Minibinder design against TsaE

The target was the tRNA threonylcarbamoyladenosine biosynthesis protein TsaE.

Target sequence: METWHLNTIEVRETEAFADKLGGLLKPGDLVTLSGDLGAGKTTFTKALAKALGVTKNVNSPTFTIMKEYRGYVPFYHMDAYRLEDSFEDLGLDEYFEGEGVTIVEWPEMIEEQLPTERLALFISYEGETARQIRLEATGERYEAIVKELKQG

Starting binder sequence: SLEALEAYFFRLYTYYKQKAMYLYAELDRREEEREEAEEEEMSEEEEEEERELKRRINRLMRRLVIQKRRVLETRKLIKALQ

Folding the sequences together gives this model.
């Protein structure tokens, strides 16, 4: 496991980080976003989707388990908070083993259904526009991503 | 019994989830109203109200996650004894 954290002062810095991370993601990658409501998870998700070439407006799914977007690769977005039945087996392996990048907000709701190997981000409030972003990379793929991010 | 304990944790999970969903729907409604009125700024009073709603939702979310873990752990124990 590899860990790292960074602080941002302005939303543009948070968005610039999402853009940098998006440039390193590849088909099959799973990113999770933890943090309180209002911490900026949706803003980060939108920036990450844009970095991956998604041009449609990315919104929290309301009526589907996983919302699918077209970018440079498929982009899959789940907000696990909005699931009606979080105990049901959601069949998520198709996405994790597929050709797209998956982002799951509120991963704690379905922790038992997520692969252990993933890039977990924790976004916390540091001020009006300032944030701390903590990364926990589990697995060689994700550890390599974090090491790359640390270098620059 | 383990079955009674599982049912208790599941009721707490359901209770917290229903409360959180109700408050979250209020946040969605407020956002929809601002979009219909083409307003992008909130008054100070509205901002404080939304912050309070978010704080309540965040507390409920932490509680319901705990109860979900307890349900799953209890179910695992029940299965192990069968």

All structures and effects on binding described here were predicted by a model, and none was measured in a laboratory.

Variant 1. M61Q+V65F greatly reduced predicted binding relative to the starting design, which remained the current lead. In the binder's second helix, M61 had rested against target Y81, W106 and M109, and glutamine kept the aromatic contacts but lost M109. F65 extended beyond valine's partner, target E108, to W106 and M109. Elsewhere, the backbone of binder A20 lost its hydrogen bond to target Y81. A polar amide in a hydrophobic patch was a plausible cause, although neither mutation was tested alone.

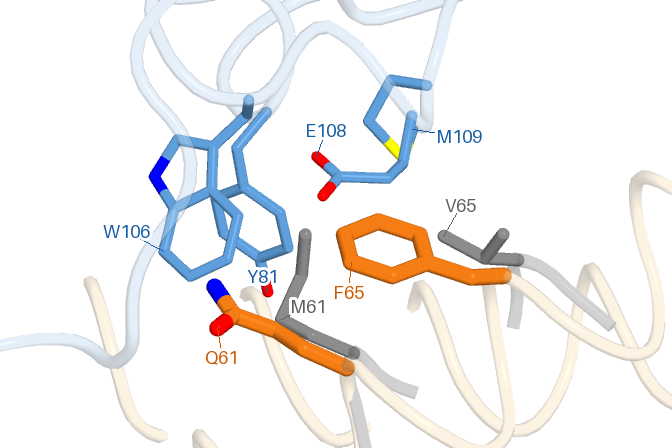
M61Q+V65F beside target Y81, W106, E108 and M109, with old side chains in gray, new ones in orange and target residues in blue. Here and below, any dashes link polar atoms that lie close in one sampled model; the description keeps to bonds found in a majority of the models.

Variant 2. Y24W left predicted binding essentially unchanged and was not kept. Tyrosine and tryptophan at this first-helix position both lay against target L37, Y81 and R82. The site apparently had room for the larger ring system but offered it no new partner.

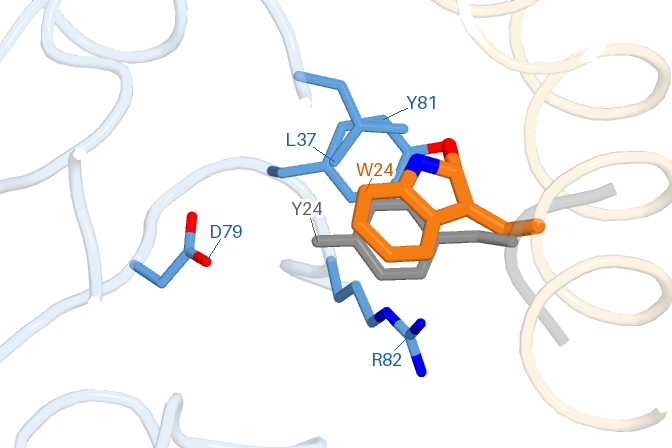
Y24W with target L37, D79, Y81 and R82.

Variant 3. K17Y improved the modelled interface and gave the new current lead. The lysine, on the first helix, had hydrogen-bonded to the backbone of target L83 and leaned on E84. Tyrosine bonded to the backbone of target R82 instead and covered both L83 and E84. Binder M21 shifted from target Y81 to R82, and binder A20 lost its bond to Y81. The ring probably suited this loop by combining a broad packing surface with a hydroxyl able to reach the backbone.

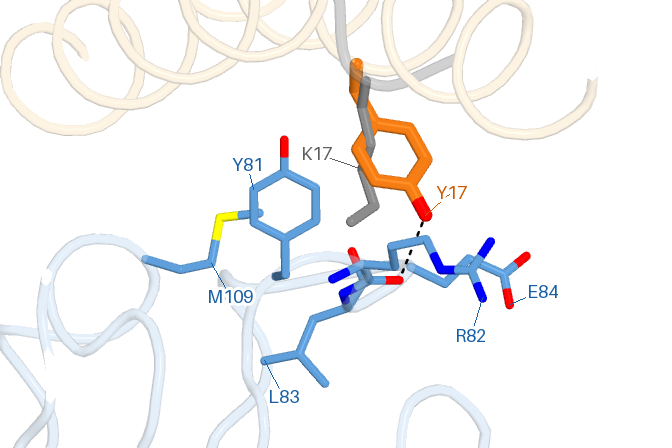
K17Y with target Y81, R82, L83, E84 and M109.

Variant 4. With D28E, predicted binding stayed about level, and the current lead kept its aspartate. Either acid formed a salt bridge from the first helix to target R82, so the longer reach of glutamate seemed to add nothing.

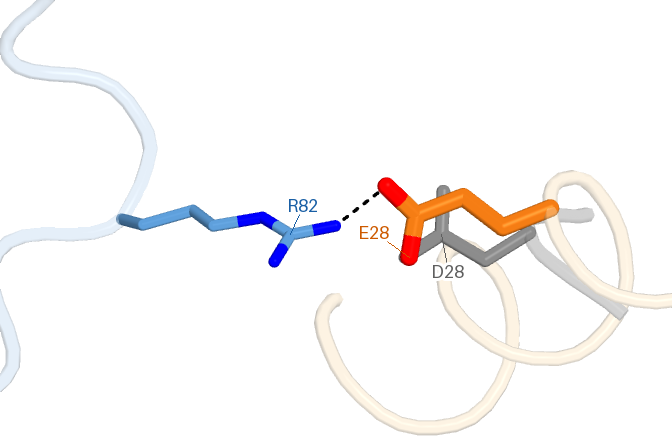
D28E next to target R82.

Variant 5. Y17K+Y24R+V65F was neither favored nor disfavored by the calculation and was not carried forward. K17 bonded to the backbone of target L83 and E84. R24 preserved the tyrosine's packing but brought a positive charge close to target R82, while F65 again reached target W106, E108 and M109. Binder A20 and M21 regained target Y81, and binder M61 gained target M109. These additions may have offset the loss of Y17. The tolerance of F65 here also hinted that M61Q had been the more costly part of variant 1.

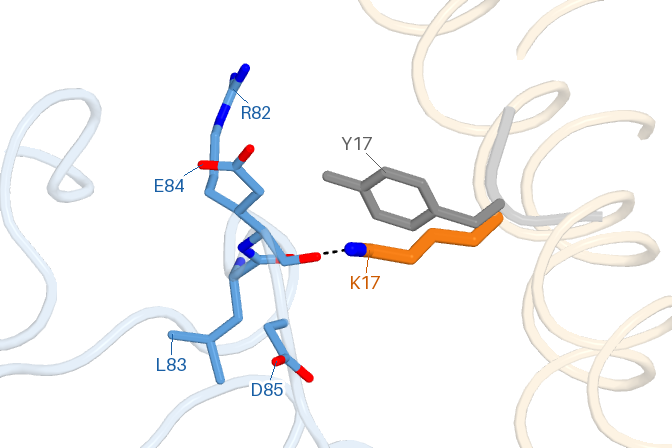
Y17K with target R82, L83, E84 and D85.

Variant 6. R62K made no appreciable difference to predicted binding, so the current lead stood. Lysine reproduced the salt bridge that arginine had made from the second helix to target D36, suggesting that this contact did not need the guanidinium group.

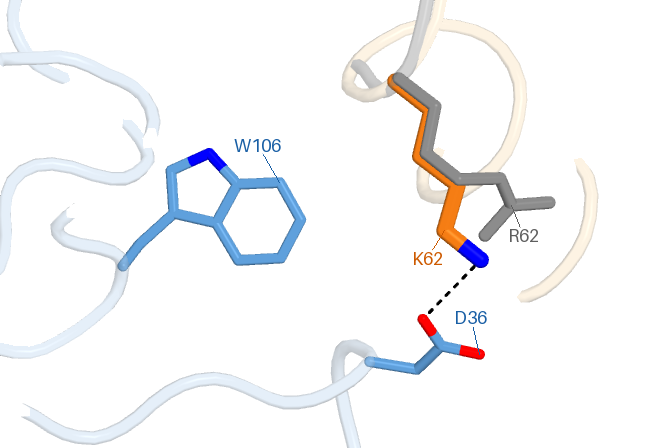
R62K near target D36 and W106.

Variant 7. L27A was expected to hurt binding and was dropped. The leucine, on the first helix, had only grazed target L37, and alanine made no lasting contact with the target. So light a contact did not readily explain the result. Leucine may also have shielded the edge of the interface or supported neighboring binder side chains.

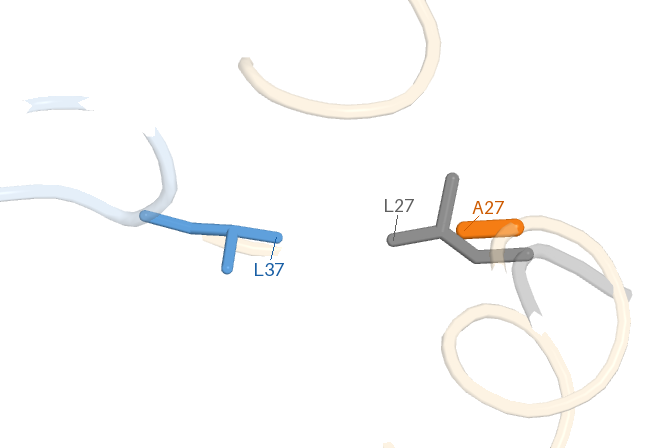
L27A beside target L37.

Variant 8. The modelled interface deteriorated with F10L+Y13F, and neither mutation was kept. Both first-helix positions still touched target F87, but leucine replaced an aromatic partner for that ring, and phenylalanine lacked the hydroxyl through which Y13 had bonded to target S86. Either loss could have been responsible.

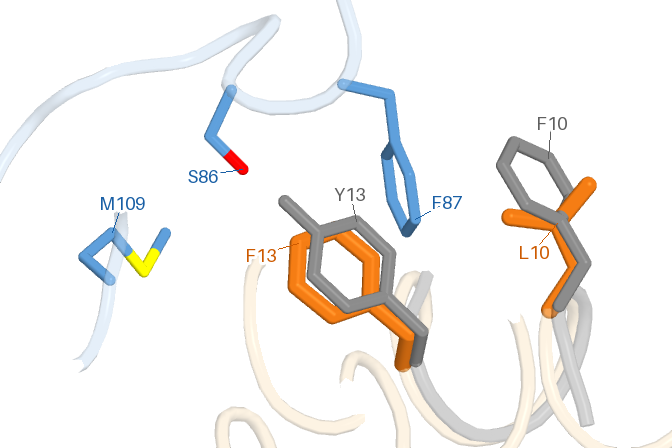
F10L+Y13F with target S86, F87 and M109.

Variant 9. Y24E+V71W was strongly disfavored by the calculation and was discarded. In the current lead, Y24 lay against target L37, Y81 and R82, and V71, on the second helix, met target F87. The variant could not be placed reliably on the target, so its contacts were unknown. Glutamate may have been a poor substitute for a ring beside L37 and Y81, or tryptophan may have crowded F87.

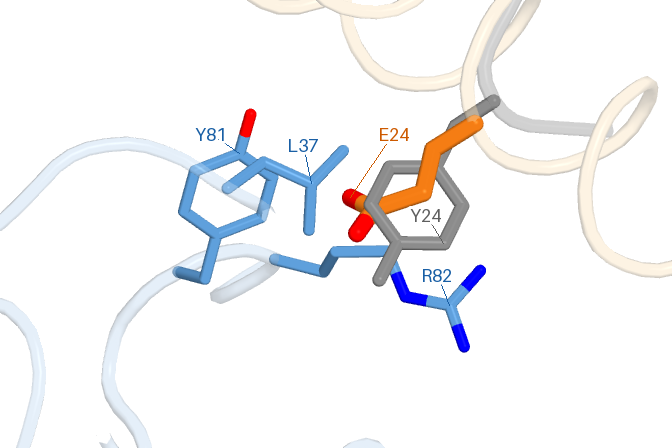
Y24E with target L37, Y81 and R82, the variant superimposed on the earlier design's pose.

Variant 10. R62H+V65I+K68R improved predicted binding, and all three second-helix mutations entered the current lead. H62 replaced the salt bridge to target D36 with a hydrogen bond, and I65 added target W106 to its contact with E108. R68 retained the lysine's interactions with the target: hydrogen bonds to S86 and the backbones of S86 and M109, packing against S86 and F87, and a salt bridge to E112. It also gained packing against M109. On the first helix, Y13 traded its bond to target S86 for contact with M109, Y17 moved its backbone bond from target R82 to Y81 and left L83, and M21 regained target Y81. Fuller coverage of W106 and M109 was a plausible reason for the gain, but no single mutation could be credited.

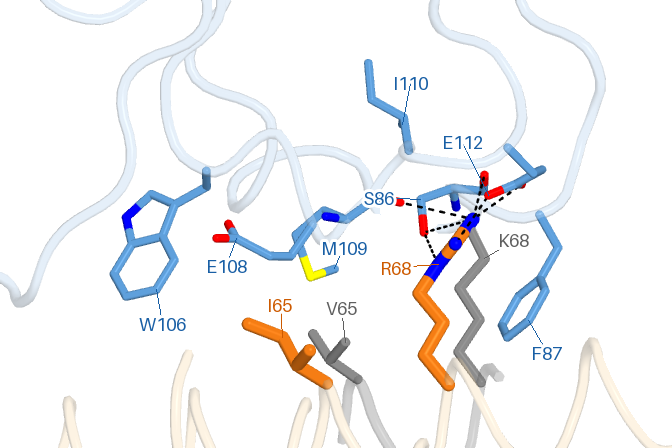
V65I+K68R with target S86, F87, W106, E108, M109 and E112.

Variant 11. D28W+K54M+L64V reduced predicted binding and was set aside. D28 had no persistent target contact in this model of the current lead, and tryptophan merely brushed target T62. On the second helix, M54 and V64 kept their predecessors' partners, target L37 and M109 respectively. Binder Y13 lost target M109 and recovered its bond to S86. The shorter valine might have loosened packing around M109, but the contacts did not single out a cause.

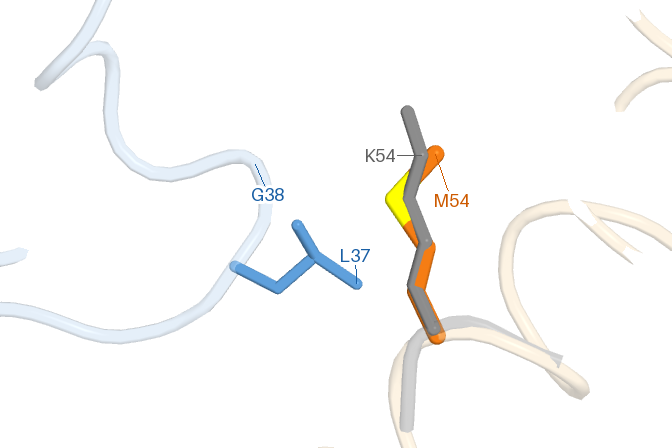
K54M next to target L37 and G38.

Variant 12. With N58A+I65V+R68N, the modelled interface deteriorated sharply, and the current lead was retained. No dependable bound arrangement emerged. N58 had sat against target D36 and L37 and hydrogen-bonded to the L37 backbone, which an alanine side chain could not do. Asparagine at binder position 68 was uncharged and probably too short to link target S86, M109 and E112. Since valine had served at position 65 in earlier leads, the other two mutations seemed the likelier causes.

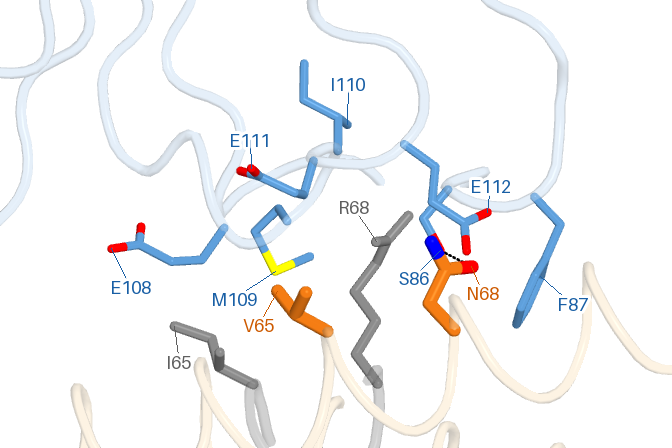
I65V+R68N with target S86, F87, E108, M109 and E112.

Variant 13. L64Q alone caused a large fall in predicted binding and was rejected. Glutamine still touched target M109, as leucine had. Binder Y13 switched from target M109 to a hydrogen bond with S86, and binder Y17 lost its bond to the target Y81 backbone. Renewed contacts from binder Y24 and D28 to target R82 did not compensate. The likely explanation was that M109 needed a nonpolar neighbor, because an amide gives up favorable interactions with water when pressed against a hydrophobic side chain.

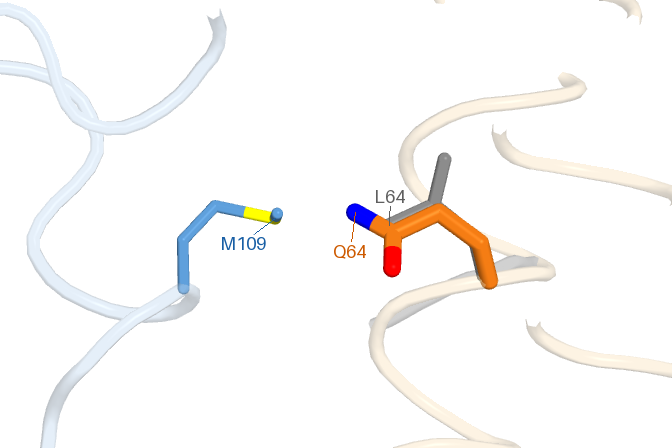
L64Q beside target M109.

Variant 14. Q18R+Y24H was favored by the calculation and became the current lead. Q18, on the first helix, had made no regular contact with the target, whereas arginine lay along target E84 and formed a salt bridge with it. H24 maintained the tyrosine's packing against target L37 and Y81 and added hydrogen bonds to Y81 and R82. Binder Y13 gained a bond to the target E84 backbone, while binder Y17 moved its backbone bond from target Y81 to R82 and packed there too. Both mutations added polar interactions without sacrificing packing, and either or both could have helped.

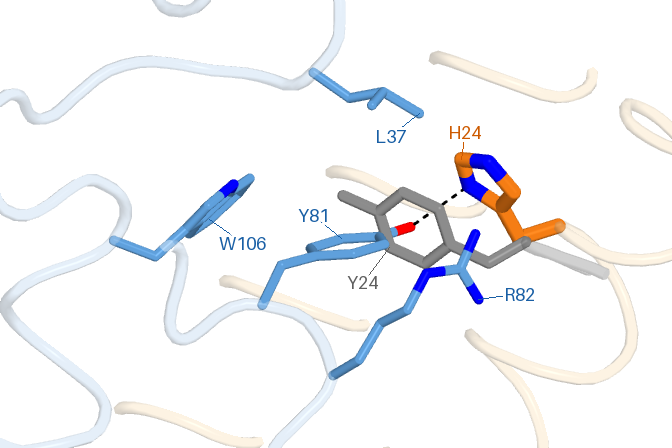
Y24H with target L37, Y81, R82 and W106.

Variant 15. Y17R+I57V was expected to hurt binding and was not adopted. By this stage Y17 bonded to the backbone of target R82 and E84 and nestled against R82, L83, E84 and M109. Arginine managed only a bond to the L83 backbone and contact with E84. Binder Y13 and R18 lost contacts as well, although A20 and M61 gained some. V57, on the second helix, still met target L37. Together with variant 3, this pointed to loss of the tyrosine as the probable main cost.

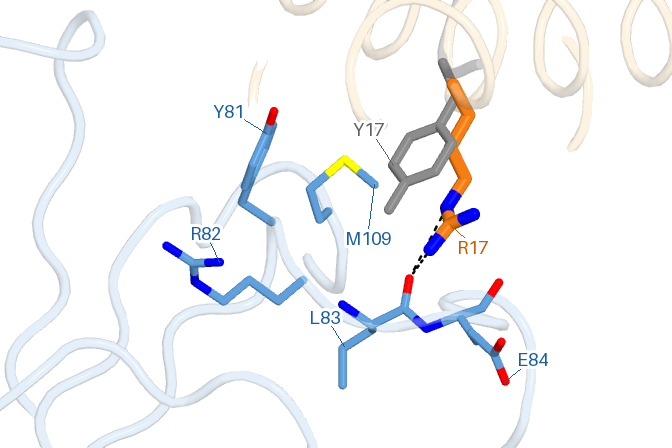
Y17R with target Y81, R82, L83, E84 and M109.

Variant 16. Y13V+I65M+R75F reduced predicted binding, leaving the current lead in place. Y13 had bonded to the backbone of target L83 and E84 and rested on F87 and M109, whereas valine only skimmed F87. M65 kept target W106 and E108, and F75 lost the arginine's marginal contact with target F87. Binder Y17 and R18 also lost packing against target M109 and E84, respectively. The contacts implicated Y13V most, though its effect was not isolated.

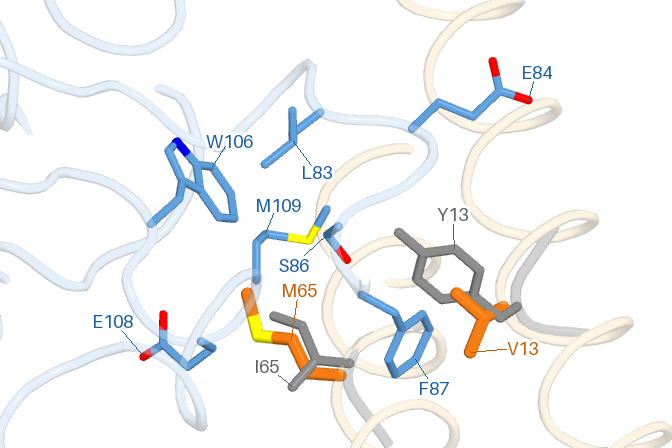
Y13V+I65M with target L83, E84, F87, W106, E108 and M109.

Variant 17. After F9Y+D28E+R63E, predicted binding was roughly unchanged, and the mutations were not retained. Binder positions 9 and 63 did not consistently reach the target before or after, and E28 preserved the salt bridge to target R82, as in variant 4. Binder Y17 lost target M109 and binder K54 lost target L37, with no evident net cost.

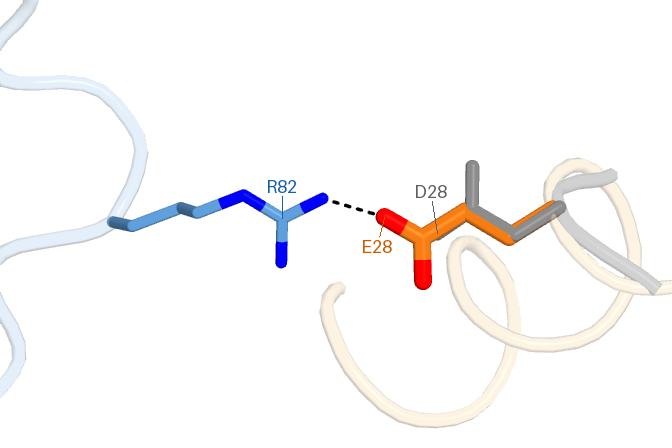
D28E beside target R82.

The best design overall was variant 14, whose predicted binding was greatly improved over the start and whose interface was modelled with confidence. It carried K17Y+Q18R+Y24H+R62H+V65I+K68R.

Final binder sequence: SLEALEAYFFRLYTYYYRKAMYLHAELDRREEEREEAEEEEMSEEEEEEERELKRRINRLMHRLIIQRRRVLETRKLIKALQ

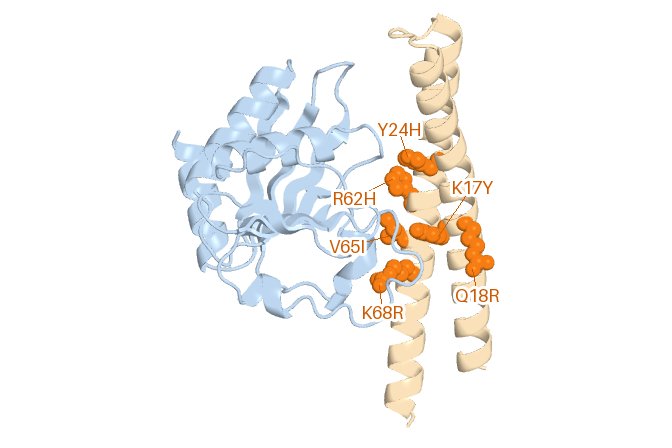
The final complex, with the target in pale blue, the binder in pale orange and side chains that differ from the start as orange spheres.

On the binder's first helix, the predictions favored rings that could both pack and hydrogen-bond along the target loop from Y81 to F87. Tyrosine suited positions 13 and 17, with the clearest evidence at 17, where it was introduced alone. Histidine at 24 and an arginine at 18, facing target E84, were favored as a pair, and position 24 also tolerated tryptophan. Leucine was preferred to alanine at 27, while either acid served at 28, opposite target R82.

On the second helix, the predictions favored nonpolar M61, L64 and I65 over the target patch formed by Y81, W106 and M109. Binder V71 and L72 joined F10 and Y13 around target F87. The preferred designs had a long, positive side chain at 68 to link target S86, M109 and E112, and asparagine at 58 to bond to the target L37 backbone. Position 62 accepted several hydrogen-bond donors opposite target D36.

The clearest change to avoid was a polar residue in place of L64, since glutamine alone greatly reduced predicted binding. Other warnings came from combined mutations and were less certain: glutamine at 61, short side chains at 58 or 68, an acid at 24, a bulky ring at 71, and replacement of F10 or Y13.